Fitting an antibody to a Bartonella DUF4926 protein

An antibody meeting this site must accommodate two kinds of chemistry. The target, a DUF4926 domain-containing protein from an unclassified Bartonella, presents strands and loops on which glutamates lie among phenylalanines, prolines and leucines. Covering nonpolar groups is generally favorable, whereas burying a charge without a partner is costly. All structures and outcomes described here were computed, not measured.

Target sequence: MKYKLFDIVVVLEDLETENLQKGERGTIIEIFSNPCIAYEVEFIDDRGVTFKQIPLLPTQISPWSSD

Starting antibody Fv: VH: EVQLVESGGGLVQPGGSLRLSCAASGYSITNSWTNWVRQAPGKGLEWVGRIYPKLAITQYSGKFKGRFTISADTSKNTAYLQMNSLRAEDTAVYYCARTNYRYGRLNEVWGQGTLVTVSS VL: DIQMTQSPSSLSASVGDRVTITCRSSQSISDGNGNNYLEWYQQKPGKAPKLLIYKASYLYSGVPSRFSGSGSGTDFTLTISSLQPEDFATYYCFQNFRGSRTFGQGTKVEIK

This is the structural model for those sequences.
């Protein structure tokens, strides 16, 4: 399992059908393993309100690092 | 307008099977979570499971493991709940509901429900 | 499984009363960053449930401002600041933390 619950990830490439841009940061809030590994990712605005919450494949995200 | 309509409920004997349908209109189910929730007469709400058709991801409450299967046919814009090995305690109104966060807004829509009665 | 326990199971109140319903989870449903994965629903007889509050404290679109939610971790409260006749219903809390999904048993609110 590459990512854990509540890991912060970034969108790797623009995802036009999902209206997400490369570099958007989100939080993993669920992990799916069937039929394959996928992650429910929550994207919030600056007020803490969820504006998008969708499943993404591991190939669509990367780890976010604050260092 | 967005609508969900459940169908396929009815009277079935214990041990029997039944397939419920959740027909959606006004949006595509492909990129949305569709939930199934049930409510026994005079009782509270109970989450059954959900499907995200684009990735074929399903989740189930552990209570129904192995007896209920959720599927979708995106060409008919319809989700399904296949119920097998039915028991009297499965008697309930079954709802489908869509929850979706898109364009900065939470959107939640419920169907009207369909009654399943499991009785000899 | 995360069990959700509501209190009280039922209540009677007059129009204009402040009504408080509590919900307790068997384990924390907070991520520790201010997110609490709890929703409140209203259901009237013969109708599908309607979402009132999500993430413990955010008012769903179109819900009257007399409804509010508070709490964190394991203890949550739904408040109706001035009960109206249309608020006669059963109220459910619901958690969706870490892939678990459970409703509380419900609280029936009756208008005197």

Numbering is sequential along each chain. Antibody residues are marked VH or VL, and unmarked residues belong to the target. Initially, VH CDR-H2 lay over Phe32, Pro35 and Pro55, while VH Arg50 and VL Arg101 formed salt bridges with Glu30. Each mutant was made from, and compared with, the best design so far.

With VH Tyr52→Ser, predicted engagement of the target waned sharply. The CDR-H2 tyrosine had rested against Pro55, and the mutant could not be placed on the target with confidence. Aromatic faces stack well on proline rings, and serine was probably too small to replace that contact.

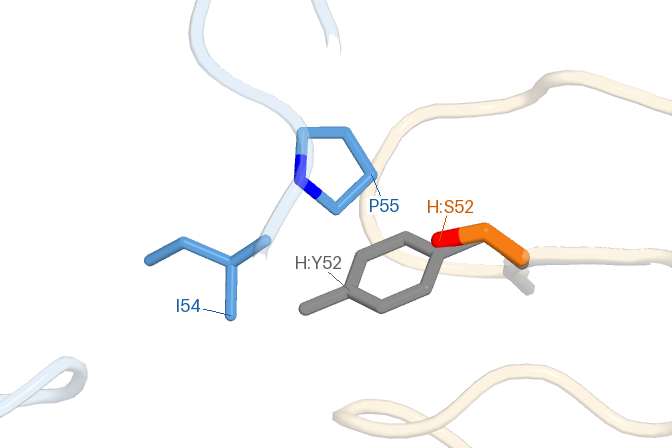
VH Tyr52→Ser, laid onto the earlier design's pose near Ile54 and Pro55, with the old side chain gray, the new one orange and target residues blue. Here and below, any dashes link polar atoms that lie close in one sampled model; some don't hold up in repeat predictions, and the text doesn't count them.

The mutant bearing VL Gly99→Arg was predicted to bind about as well as the starting design. The CDR-L3 glycine had only grazed Glu30, and the arginine hydrogen-bonded to it through the backbone, without forming a salt bridge. VL Arg98 also reached Glu30, but it and VL Phe97 left Phe6, so gains and losses may have cancelled.

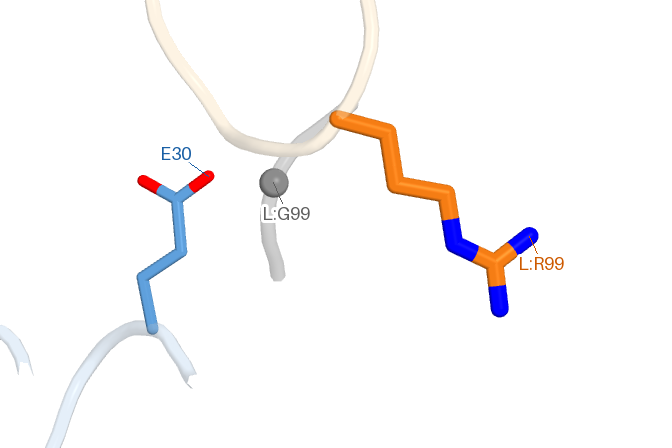
VL Gly99→Arg beside Glu30.

Carrying VL Tyr54→Trp, the antibody roughly matched the starting design in modelled binding. This framework tyrosine had made no steady contact, whereas the larger tryptophan reached Thr50. Hydrogen bonds also appeared from VL Tyr37 to Glu42 and from VL Tyr58 to the Gly48 backbone. The added contacts brought no evident benefit, and the mutation was not kept.

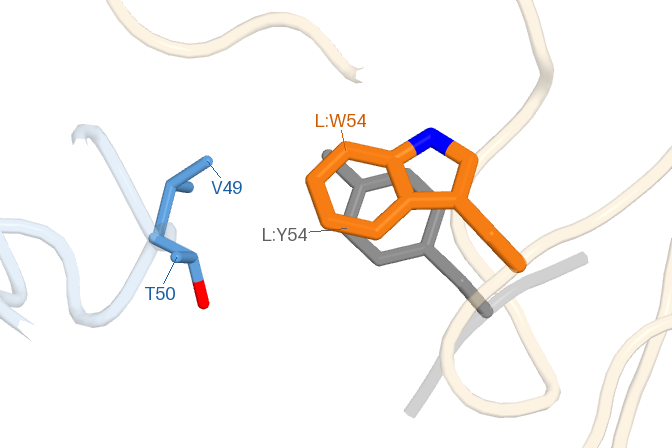
VL Tyr54→Trp with Val49 and Thr50.

In silico, VH Ile57→Glu greatly lowered affinity. The CDR-H2 isoleucine had nestled among Phe32, Ala38 and Pro55, and no reliable binding arrangement emerged for the glutamate. A carboxylate there would probably have given up its water without finding a partner among those nonpolar side chains.

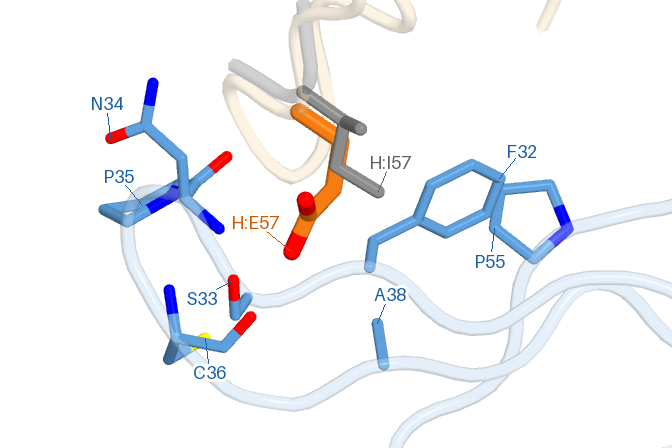
VH Ile57→Glu among target residues including Phe32, Pro35, Ala38 and Pro55.

The next mutation was VL Tyr58→Lys, and the computed outcome was essentially no change. The CDR-L2 tyrosine had leaned on Val49, while the lysine merely brushed Gly48. The lost ring contact apparently contributed little, and the starting design remained the best so far.

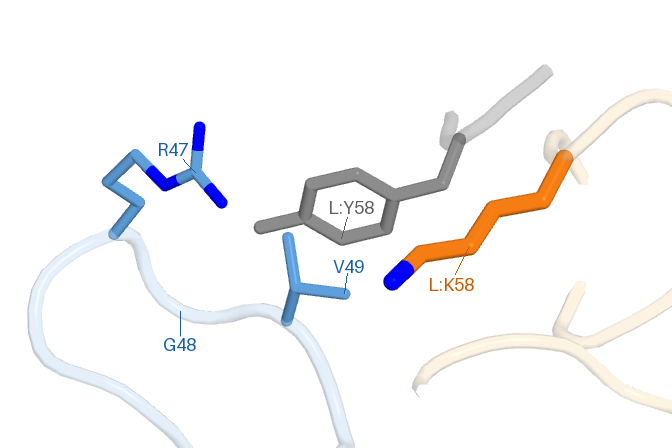
VL Tyr58→Lys near Arg47, Gly48 and Val49.

Predicted engagement by the VH Tyr52→Leu mutant fell steeply. The tyrosine's contact with Pro55 again gave way to a complex that could not be modelled confidently. Since leucine fared badly, as serine had, hydrophobicity alone seemed insufficient, and the position probably needed the tyrosine's flat ring or its reach.

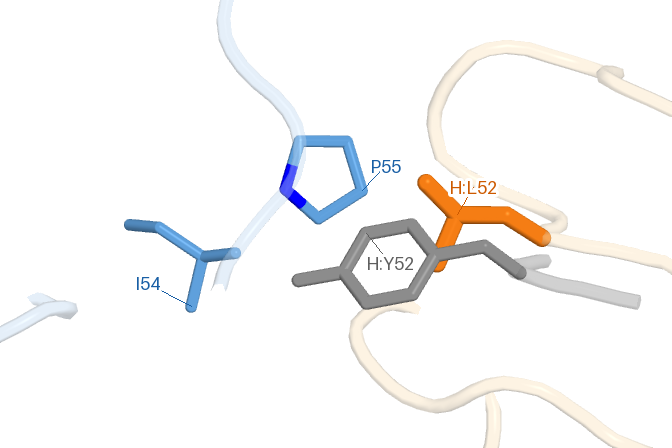
VH Tyr52→Leu beside Ile54 and Pro55.

The antibody bearing VH Gln59→Leu was expected to hold the target better than the starting design. The CDR-H2 glutamine had hydrogen-bonded to Glu30 and touched Phe32, and leucine kept only the latter contact. Meanwhile VL Arg98 moved onto Glu30, and it and VL Phe97 left Phe6. A nonpolar neighbor for Phe32 may have been worth more than another bond to a glutamate already paired with arginines. This mutant became the best design so far.

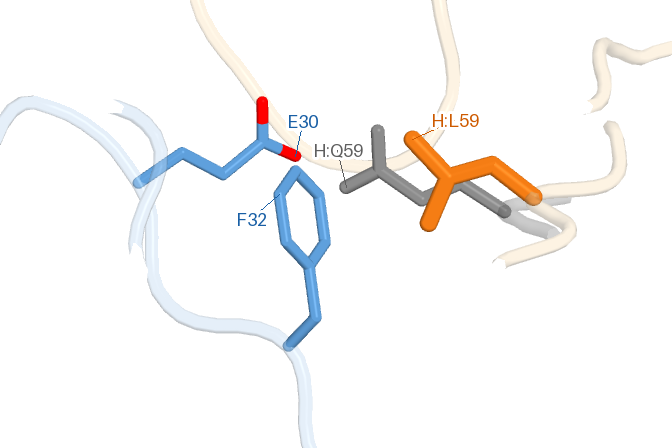
VH Gln59→Leu with Glu30 and Phe32.

Adding VH Leu55→Phe gave a mutant that outperformed the best design so far in predicted binding. Both side chains lay against Pro55 and Leu57, but the broader ring plausibly covered them more fully. Farther along CDR-H2, VH Ile57 settled against Ala38, and VH Thr58 gained a backbone-to-backbone hydrogen bond with Asn34, suggesting a better-seated loop. The mutation was carried forward alongside VH Leu59.

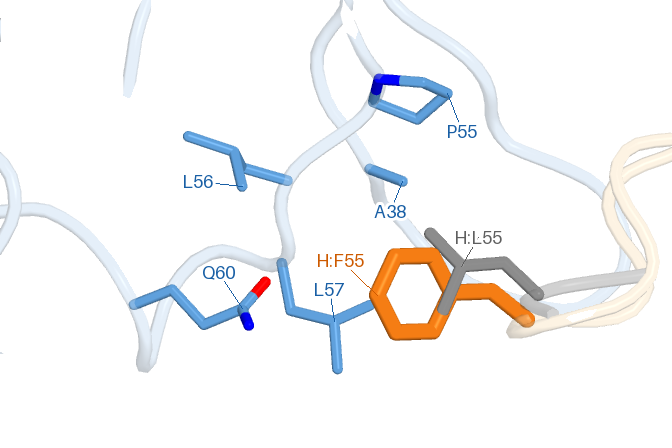
VH Leu55→Phe near Ala38, Pro55, Leu56, Leu57 and Gln60.

In silico, VL Phe97→Tyr raised affinity further. This CDR-L3 residue made only glancing contact with Glu30, with or without the added hydroxyl, so the contacts did not explain the gain. The tyrosine joined the two VH mutations in the best design so far.

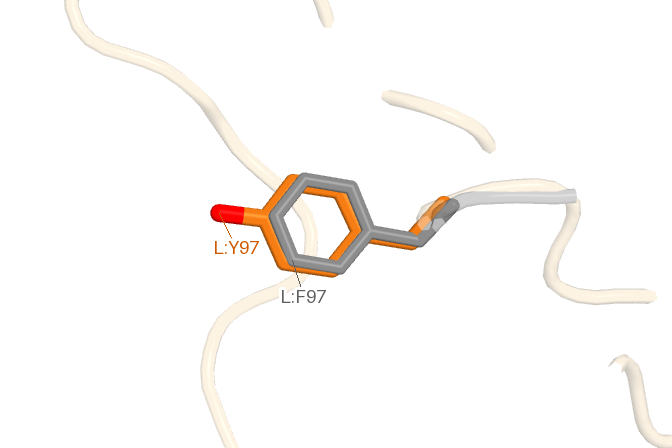
VL Phe97→Tyr, with no target residue close enough to be drawn.

The reversion VH Leu59→Gln came next, and the predicted outcome was a large decline. Glutamine recovered its hydrogen bond to Glu30 and still touched Phe32. Minor packing appeared elsewhere, but VH Thr58 lost its backbone bond to Asn34, VH Arg102 its salt bridge with Glu18, and VL Arg98 its bond to the Ile29 backbone. Restoring one polar contact seemed to unsettle others across the interface.

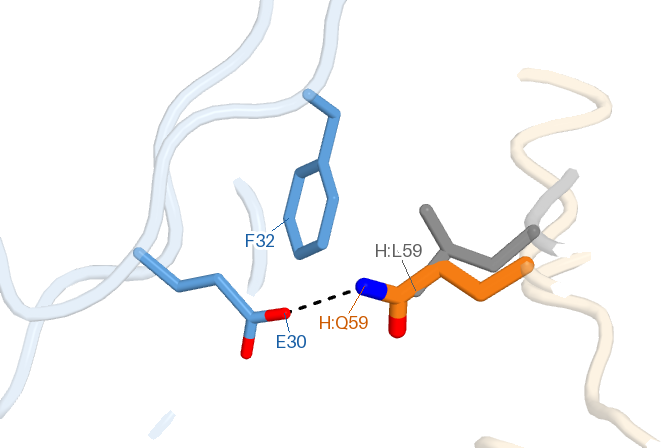
VH Leu59→Gln with Glu30 and Phe32.

Modelled engagement dropped markedly with VL Arg98→Ile. The CDR-L3 arginine had lain against Leu5 and Glu30 and hydrogen-bonded to the Ile29 backbone. Isoleucine retained only the Glu30 contact, and the salt bridge between VH Arg102 and Glu18 disappeared too. Arginine's long stem and hydrogen-bonding tip probably did two jobs that a short hydrocarbon could not.

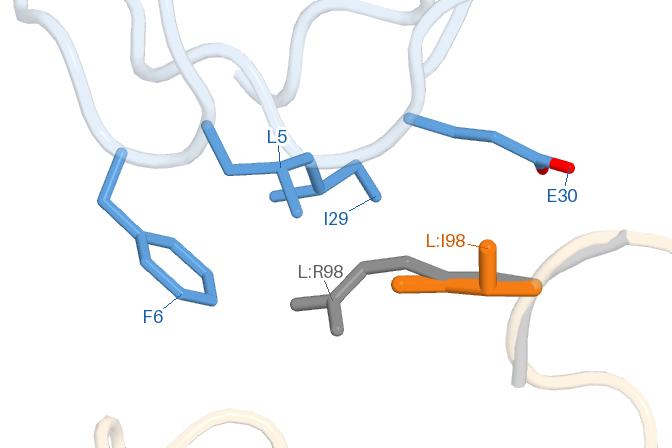
VL Arg98→Ile with Leu5, Phe6, Ile29 and Glu30.

The mutant bearing VH Ala56→Asn was predicted to bind far worse than the best design so far. The CDR-H2 alanine had sat against Pro35, whereas asparagine scarcely reached Pro35 or Asn34. VH Ile57 left Ala38, and VH Thr58 lost its hydrogen bonds to Asn34. The larger, polar side chain may have displaced the loop, and new contacts, including a bond from VH Trp33 to Glu40, did not compensate.

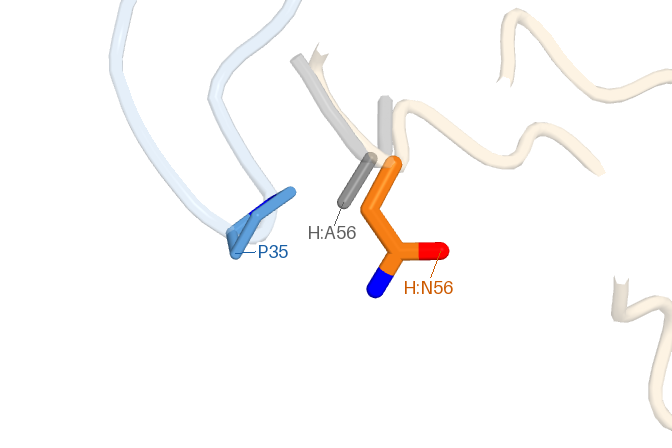
VH Ala56→Asn beside Pro35.

Carrying VL Gly99→Asn, the antibody fell well short of the best design so far in computed binding. By this stage the glycine hydrogen-bonded to Glu30 through its backbone. Asparagine touched Glu30 without that bond, and neighboring VL Arg98 lost its hold on Ile29 and Glu30. Arginine had been tolerated here in the starting design and had made the backbone bond, so loop geometry probably mattered more than size alone.

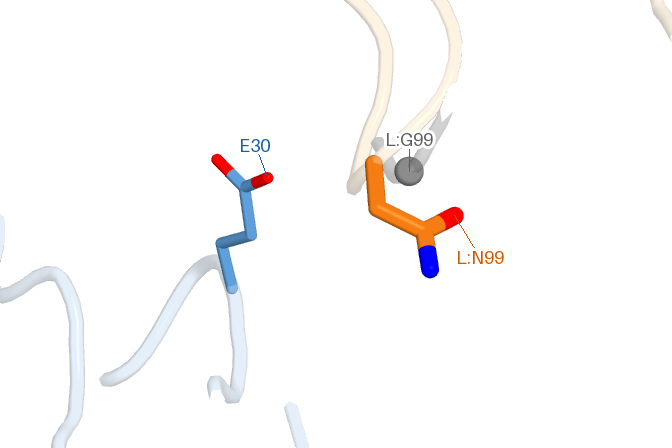
VL Gly99→Asn beside Glu30.

In silico, VH Leu59→Ile lowered affinity substantially. Isoleucine still contacted Phe32, but VH Ile57 parted from Ala38 and VH Thr58 from Asn34. Isoleucine branches closer to the backbone than leucine does, which may have disturbed the seating of CDR-H2. Together with the glutamine result, this suggested that both shape and nonpolar character counted here.

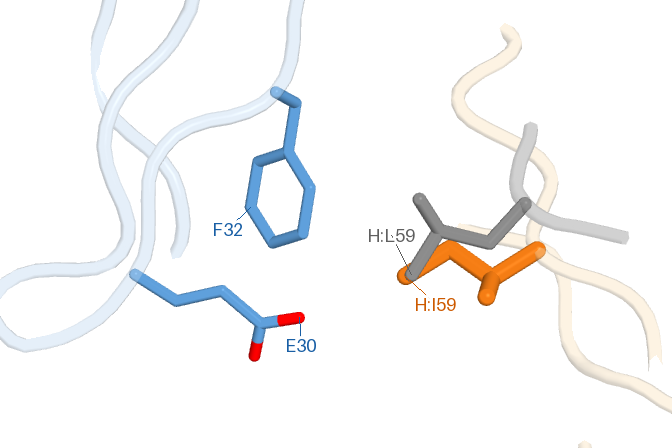
VH Leu59→Ile with Glu30 and Phe32.

The mutation VL Arg101→Lys led to a large predicted decline. Lysine preserved this CDR-L3 position's salt bridge with Glu30, yet VH Thr58 lost its bonds to Asn34 and VH Tyr101 its backbone pairing with Gln53, despite some new packing elsewhere. Arginine's flat, multi-donor tip may have fixed the antibody's orientation in a way that charge alone could not.

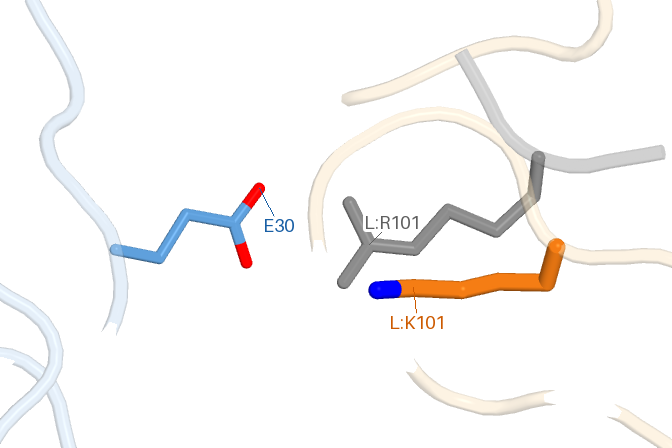
VL Arg101→Lys beside Glu30.

The best design overall combined VH Leu55→Phe, VH Gln59→Leu and VL Phe97→Tyr. It was predicted to bind far better than the starting antibody, with a confidently modelled interface.

Final sequence: VH: EVQLVESGGGLVQPGGSLRLSCAASGYSITNSWTNWVRQAPGKGLEWVGRIYPKFAITLYSGKFKGRFTISADTSKNTAYLQMNSLRAEDTAVYYCARTNYRYGRLNEVWGQGTLVTVSS VL: DIQMTQSPSSLSASVGDRVTITCRSSQSISDGNGNNYLEWYQQKPGKAPKLLIYKASYLYSGVPSRFSGSGSGTDFTLTISSLQPEDFATYYCFQNYRGSRTFGQGTKVEIK

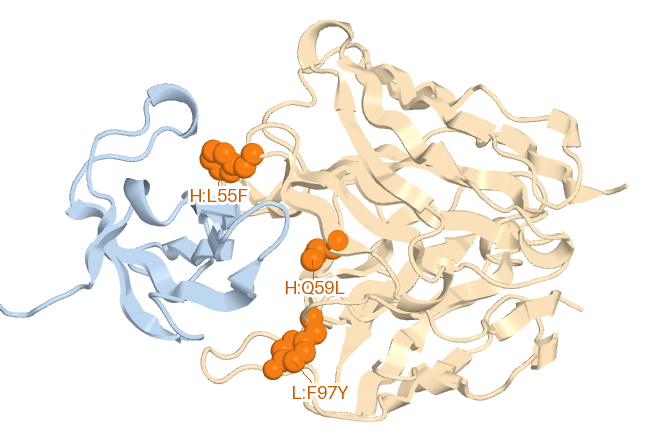
The final complex, with the target pale blue, the antibody pale orange and side chains that differ from the start as orange spheres.

The predictions favored a closely fitted, largely nonpolar CDR-H2: VH Tyr52 on Pro55, VH Phe55 over Pro55 and Leu57, small VH Ala56 against Pro35, VH Ile57 among Phe32, Ala38 and Pro55, and VH Leu59 on Phe32. Around Glu30, they favored arginine at VL positions 98 and 101 and an intact backbone bond from VL position 99. They also preferred tyrosine at VL position 97, for unclear reasons. Salt bridges to Glu18 and Glu42 and backbone pairing of CDR-H3 with Phe51 and Gln53 rounded out the modelled interface, although the residues making them were not varied.

The predictions argued against shrinking VH Tyr52, putting charge or amides into the nonpolar CDR-H2 contacts, placing asparagine at VL position 99, and treating leucine and isoleucine, or arginine and lysine, as interchangeable. The changes tried at VL positions 54 and 58 offered little.